# A minibinder for a Bryobacterales DUF192 protein

The site on this DUF192 domain-containing protein, from a Bryobacterales bacterium, mixes aromatic and methionine side chains with glycine-rich loops. A binder has to cover those greasy surfaces while finding hydrogen-bond partners for any backbone it buries. Nothing here was measured: all structures, and the binding outcomes inferred from them, were predictions.

Target sequence: MRRLALWVAVLTLGLAACGGPGTAMKPEEYYTIPLRFPNGKTIRVEQLSDPRDIQRGMMFREEMREDRGMLFYHGKPGYYSYWMYQVRIPLDIIWLDSRKRIVQVVHGAPPCSGPQEKCPVYGGGYEAQYVLEVRAGTARANGLRPGVQLEF

Starting binder, 82 residues: DEDLEEVQELMEENAEIYLRFLESGGEGSEDHFQEFQKKYNRMERIIEASGGSLDLDDEDREFMEAVKEMKRRMQLAFARNA

Modelled complex:
Amino acid sequence: MRRLALWVAVLTLGLAACGGPGTAMKPEEYYTIPLRFPNGKTIRVEQLSDPRDIQRGMMFREEMREDRGMLFYHGKPGYYSYWMYQVRIPLDIIWLDSRKRIVQVVHGAPPCSGPQEKCPVYGGGYEAQYVLEVRAGTARANGLRPGVQLEF
Amino acid sequence: DEDLEEVQELMEENAEIYLRFLESGGEGSEDHFQEFQKKYNRMERIIEASGGSLDLDDEDREFMEAVKEMKRRMQLAFARNA
Repeated sequence: MRRLALWVAVLTLGLAACGGPGTAMKPEEYYTIPLRFPNGKTIRVEQLSDPRDIQRGMMFREEMREDRGMLFYHGKPGYYSYWMYQVRIPLDIIWLDSRKRIVQVVHGAPPCSGPQEKCPVYGGGYEAQYVLEVRAGTARANGLRPGVQLEF
Repeated sequence: DEDLEEVQELMEENAEIYLRFLESGGEGSEDHFQEFQKKYNRMERIIEASGGSLDLDDEDREFMEAVKEMKRRMQLAFARNA
């Protein structure tokens, strides 16, 4: 409830008073929430639930901080495939079920500049509802493996 | 035996879904892909659980390779940027 109200309020206030921190992105695209690993570490994740934001993902970004991530919301359980087309840094890709438990991890997915049809596709082997992307190596460093519960 | 028949049926069902995808000009709804992927995943789990004991003949193996390619083509149509 409060998080949904905050999103609506941020969109409204951002449009009216916005000086936006990013050059190419709206202020709401930089809104982050905490995500906690079982070892107690907390990172800040950008939330993507709008289909247009999900389509773009990490494309063309030059870096991701070790304490940051990208969290994709899919709205319903399903089989969701991802690729690294035009993603410029290696990533760990983590699929979560509706209870926010890890069902699949792809470690260190490499960049793919194209052509698009030659880029490997990851995921889709397990039903998921959320996908978390973090800097490559984060999953191993923090014990993120199938069965682990995340909090956000 | 029942596992072999289920695998063969799942392959046929996946091929039928893929044909509908082609008839739409590759613009089939993501719901068709979700159904395809669910059946494909079920098939893989049956094969894995069998430990190689399923009596797949050469025709079944060729059909399975075709279904794998169908999956890849549909994944390309519905994949999202990481």

Each trial mutated the best binder so far, called the reference, and was ranked against it. Several mutations came at once, so explanations are inferences.

## Trial 1: Q34N+Q75E+A82L

Q34N+Q75E+A82L ranked worse than the starting design and gave no reliable pose. Binder Gln34 had hydrogen-bonded to the backbone of target Tyr79, Gln75 to target Ser81, and Ala82 to the backbone of target Met58 and Trp83. The shorter asparagine, new charge or bulkier terminus could each have disturbed these bonds.

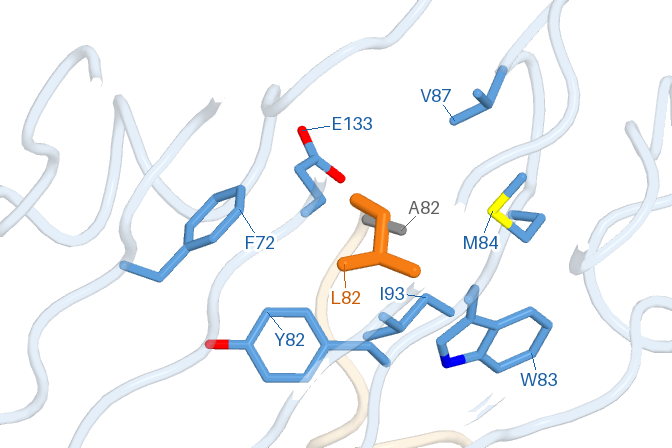
A82L near target Tyr82, Trp83 and Val87, with the old side chain gray, the new one orange and target residues blue. Here and below, any dashes link polar atoms that lie close in one sampled model; the discussion ignores those that don't recur across predictions.

## Trial 2: F33A+Q37K+A82Q

F33A+Q37K+A82Q ranked far worse, and its placement was uncertain. Binder Phe33 had only grazed the target, whereas Gln37 had lain against target Tyr79 and bonded to the Gly124 backbone. Losing that amide or enlarging the terminal alanine may have been costly.

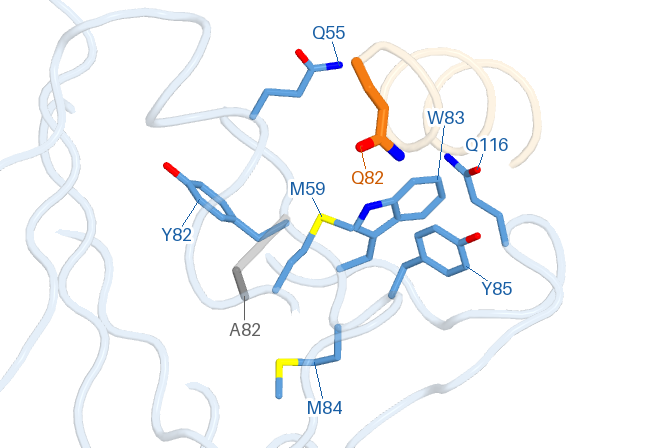
A82Q near target Met59, Tyr82 and Trp83, with the variant overlaid on the earlier pose.

## Trial 3: A79E+R80K+A82H

With A79E+R80K+A82H, the binder ranked far worse and found no dependable position. Its Ala79 had rested on target Trp83 and Val121, a nonpolar setting probably unsuited to glutamate. The other mutations altered residues that paired with the target's backbone.

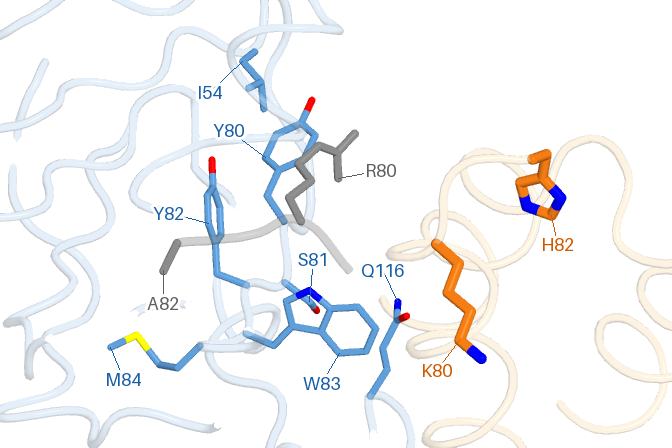
A82H and R80K near target Ile54, Tyr82 and Trp83, overlaid on the earlier pose.

## Trial 4: R45E+L76Q+N81D

R45E+L76Q+N81D ranked worse. Binder Glu45 lost arginine's hold on target Gly125 and Tyr126, and Gln76 traded packing on target Trp83 and Glu117 for a bond to the Glu117 backbone. Asp81 still bonded to target Trp83 but no longer to the Tyr85 backbone, perhaps because a carboxylate cannot donate a hydrogen bond.

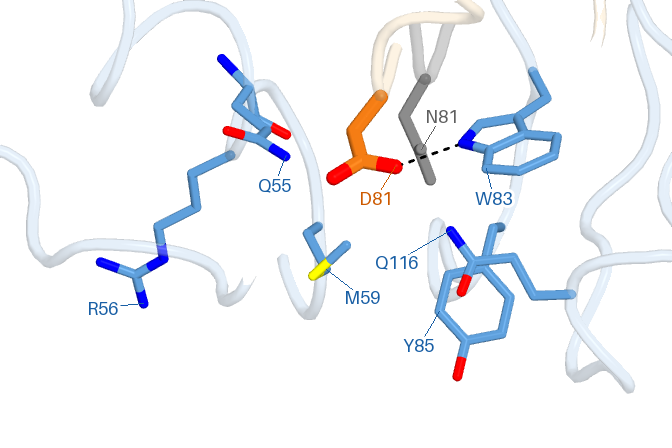
N81D near target Gln55, Met59 and Trp83, with the old binder overlaid on the new pose.

## Trial 5: F33L+R45I+L76M

F33L+R45I+L76M left the ranking about level, so the reference stayed. Binder Met76 covered target Trp83 and Glu117 as leucine had, and Leu33 remained marginal. Ile45 made no lasting contact and Asn41 let go of target Gly124, suggesting that this edge of the interface had some slack.

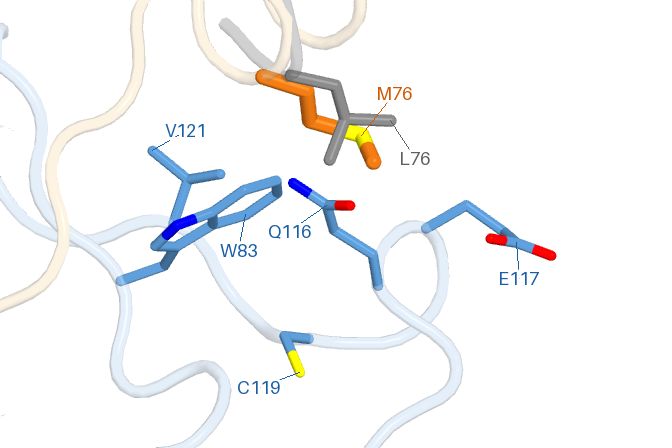
L76M beside target Trp83 and Glu117.

## Trial 6: L76H+A79Y+A82W

The L76H+A79Y+A82W variant ranked far worse, with no trustworthy pose. All three original binder residues had contacted target Trp83, and replacing them with rings may have overcrowded it.

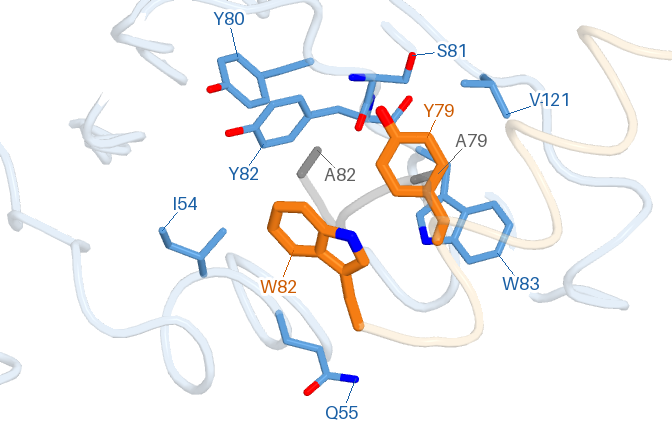
A82W and A79Y near target Tyr82, Trp83 and Val121, overlaid on the earlier pose.

## Trial 7: Q34Y+Q37R+N81Y

Q34Y+Q37R+N81Y ranked far worse and could not be placed with confidence. The original binder amides had bonded to the backbone of target Tyr79, Gly124 and Tyr85, respectively. Their larger replacements may not have fitted the same spaces.

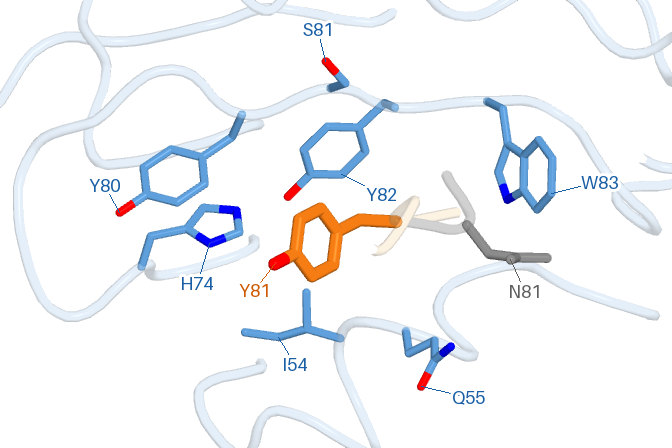
N81Y with target Ile54, Tyr82 and Trp83.

## Trial 8: Y18F+R80V+N81I

Y18F+R80V+N81I ranked better and became the reference. Binder Val80 kept the backbone pairing with target Ser81 and Trp83 and the packing on Ile54 and Tyr82, while exchanging His74 and Tyr80 for Phe72. A compact, strand-favoring residue plausibly suited this hydrophobic patch. Ile81 packed on target Met59 and Trp83 without asparagine's hydrogen bonds, and Phe18 only brushed target Val10.

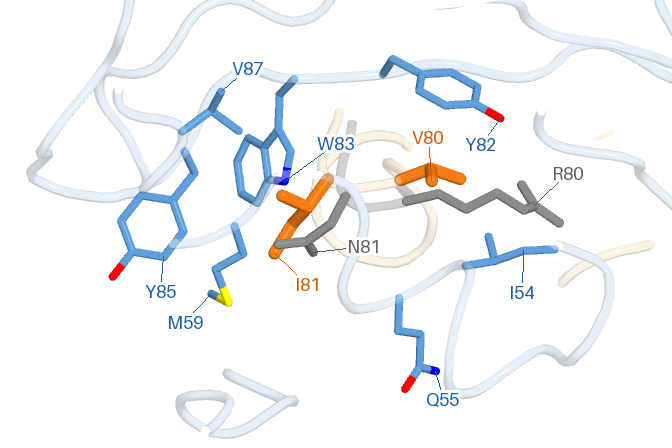
N81I and R80V near target Ile54, Met59, Tyr82 and Trp83, with the old binder overlaid on the new pose.

## Trial 9: E12D+E44M+I81N

After E12D+E44M+I81N the ranking was essentially unchanged, and the mutations were dropped. Binder Asn81 regained its bond to target Trp83, while Asp12 lost glutamate's salt bridge to target Arg2. Met44 stayed clear of the target. Gain and loss may have cancelled, or neither mattered much.

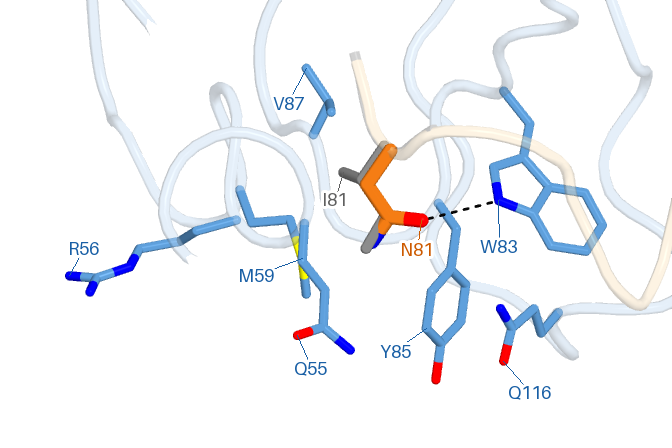
I81N beside target Met59, Trp83 and Tyr85.

## Trial 10: K38R+E59L+A82E

K38R+E59L+A82E ranked far worse, leaving the pose unresolved. Binder Lys38 had lain on target Tyr79, and Glu59 had hardly reached the target. Glu82 added bulk and a second negative charge at the terminus, possibly disrupting its pairing with target Met58 and Trp83.

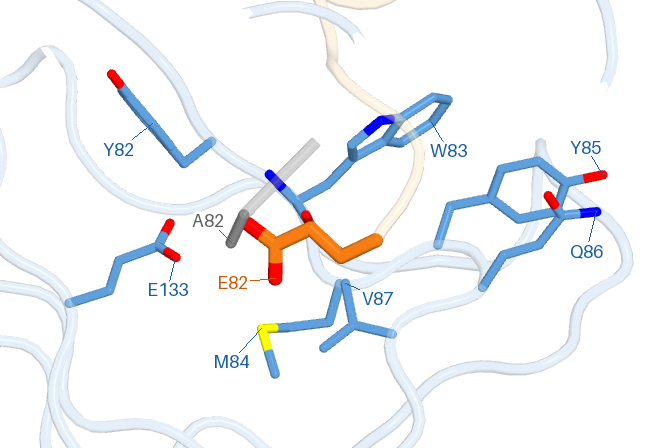
A82E near target Trp83, Val87 and Glu133, overlaid on the earlier pose.

## Trial 11: R72Y+R73Y+Q75E

R72Y+R73Y+Q75E produced a design that ranked far worse and had no reliable pose. Binder Arg72 had bonded to the backbone of target Glu117 and Cys119, which tyrosine would struggle to reproduce. Arg73 had been peripheral, and Gln75 had packed on target Val121.

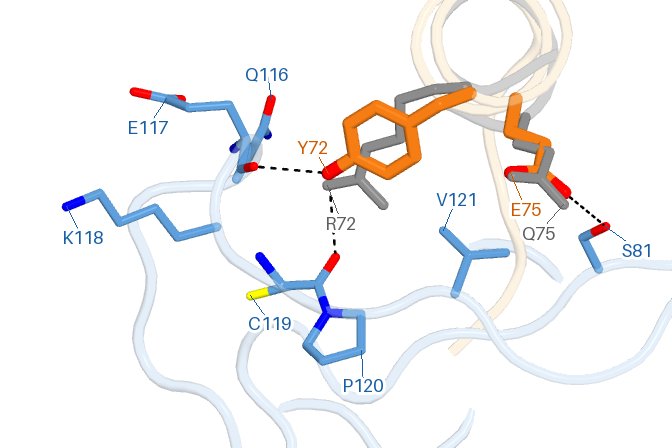
R72Y and Q75E with target Glu117, Cys119 and Val121.

## Trial 12: F33Y+Q75D+I81N

F33Y+Q75D+I81N ranked better and was carried forward. Binder Tyr33, with its added hydroxyl, bonded to target Ser81, as Gln37 now did too. Asp75 stayed against target Val121, and Asn81 recovered its bonds to target Trp83 and the Tyr85 backbone. The richer polar network may have helped, although I81N had brought no net gain in trial 9.

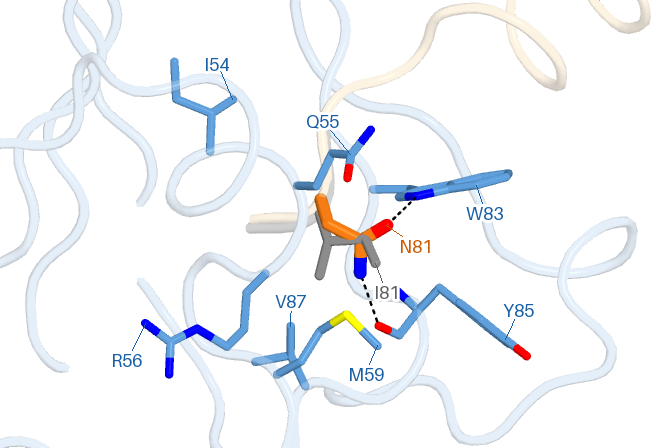
I81N with target Met59, Trp83 and Tyr85.

## Trial 13: E30Q+Y33H+D75N

E30Q+Y33H+D75N ranked worse. Binder His33 lacked tyrosine's bond to target Ser81, Asn75 shifted from target Val121 to Ser81, and Gln30 lost a faint contact with target Tyr80. Binder Gln37 and Ala79 also released that serine, so the arrangement around it seemed to loosen.

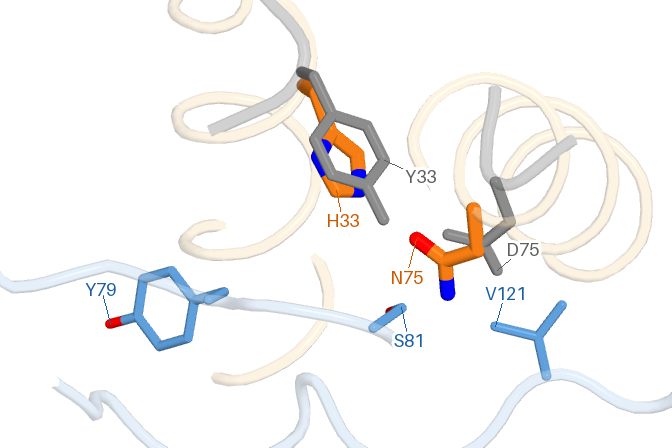
D75N and Y33H around target Tyr79, Ser81 and Val121.

## Trial 14: G25E+S29A+N41A

With G25E+S29A+N41A the design ranked better, giving a new reference. Binder Ala41 gave up asparagine's bond to the target Gly124 backbone and packed on Tyr79 as well as Gly125, perhaps fitting more closely. Positions 25 and 29 remained off the interface, though alanine may have steadied helix 2. The gain came despite binder Tyr33 losing its bond to target Ser81.

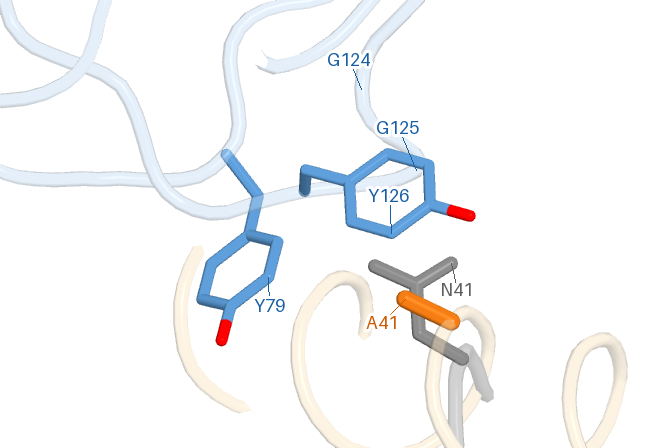
N41A beside target Tyr79, Gly124 and Gly125.

## Trial 15: Q37K+V80I+A82P

Q37K+V80I+A82P ranked far worse. Binder Lys37 still bonded to target Ser81, and Ile80 kept its backbone pairing. Pro82 packed on target Phe72, Val87 and Glu133 but lost the backbone bonds to Met58 and Trp83. Proline has no backbone NH to donate, making it the likeliest cause.

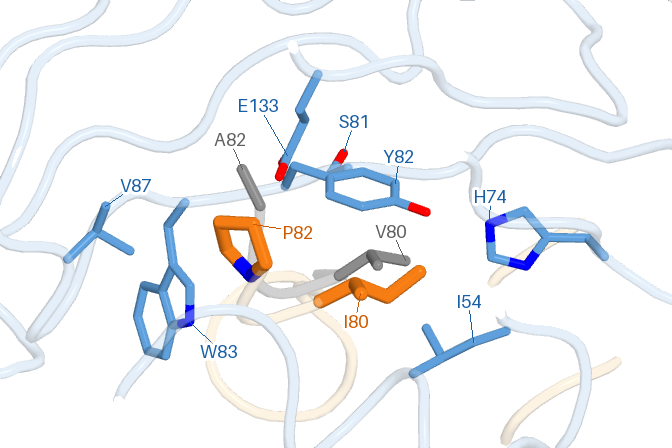
A82P and V80I near target Tyr82, Trp83 and Val87, with the old binder overlaid on the new pose.

## Trial 16: R45Q+D75E+L76N

The R45Q+D75E+L76N variant ranked worse. Binder Glu75 gained a bond to target Ser81, but Gln45 lost the bond to the target Gly125 backbone. Asn76 only skimmed target Trp83, and Asn81 stopped packing on it. Uncovering that ring probably outweighed the new bond.

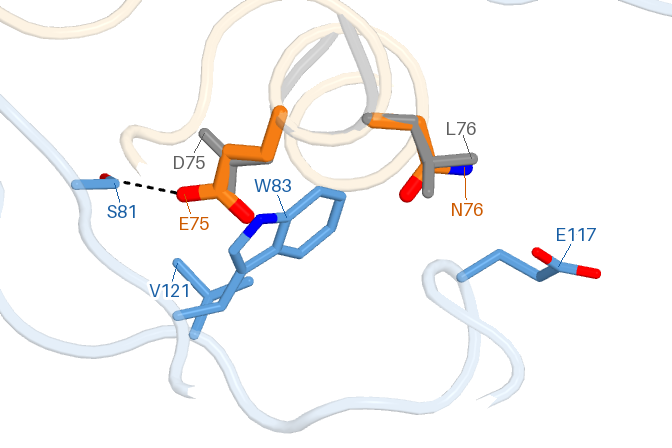
D75E and L76N near target Ser81, Trp83 and Val121, with the old binder overlaid on the new pose.

## Trial 17: Y33K+K38E+R45L

Y33K+K38E+R45L ranked far worse. Binder Lys33 bonded to the target Tyr79 backbone and Glu38 still packed on that residue, but Leu45 lost contact. Binder Gln37 and Ala79 left target Ser81, and Ala41 left target Gly125. Helix 2 may have shifted, though these changes do not fully explain so large a drop.

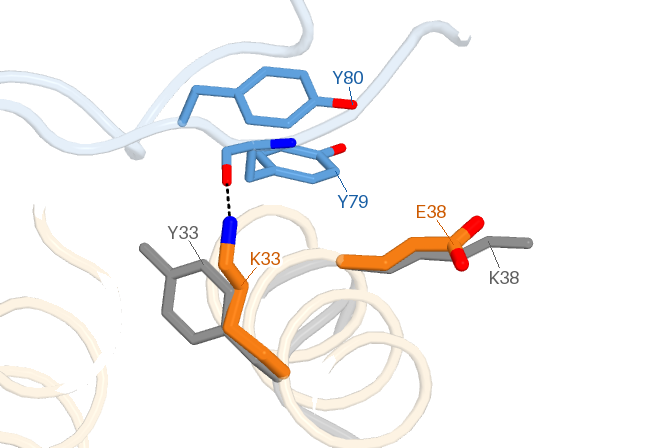
Y33K and K38E beside target Tyr79 and Tyr80, with the old binder overlaid on the new pose.

## The final design

The best design came from trial 14. It ranked far better than the start, had a confidently predicted interface, and carried Y18F+G25E+S29A+F33Y+N41A+Q75D+R80V.

Final sequence: DEDLEEVQELMEENAEIFLRFLESEGEGAEDHYQEFQKKYARMERIIEASGGSLDLDDEDREFMEAVKEMKRRMDLAFAVNA

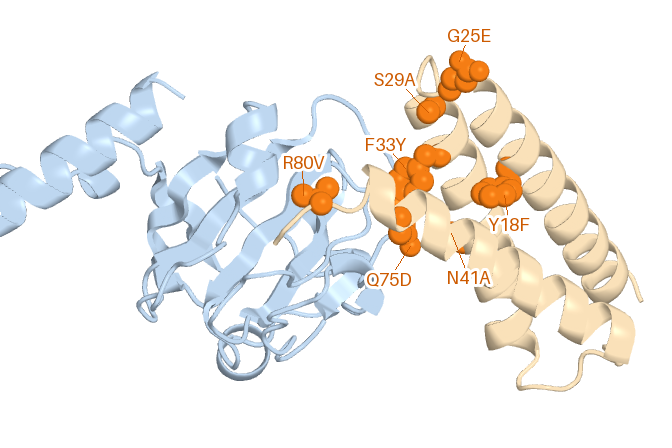
The final complex, with the target pale blue, the binder pale orange and side chains that differ from the start as orange spheres.

## What this target wants

The predictions favored a binder tail pairing backbone to backbone with target Ser81, Trp83 and Met58. They favored compact valine at binder position 80, against target Phe72 and Tyr82, and alanine at 79 and 82. Position 81 accepted asparagine or isoleucine. On helix 3, leucine or methionine at 76 covered target Trp83, with Asp75 against target Val121.

On helix 2, the favored arrangement surrounded target Tyr79 with Gln34, Gln37, Lys38 and a small Ala41, with Tyr33 nearby. Binder Asp31 paired with target Lys76, and Arg45 reached target Gly125, although one variant lost that bond without penalty.

The predictions disfavored variants with proline or anything larger than alanine at binder position 82, polar residues at 76, positive charge at 37 or glutamate at 75. None of these was tested alone, so each is a caution rather than a rule.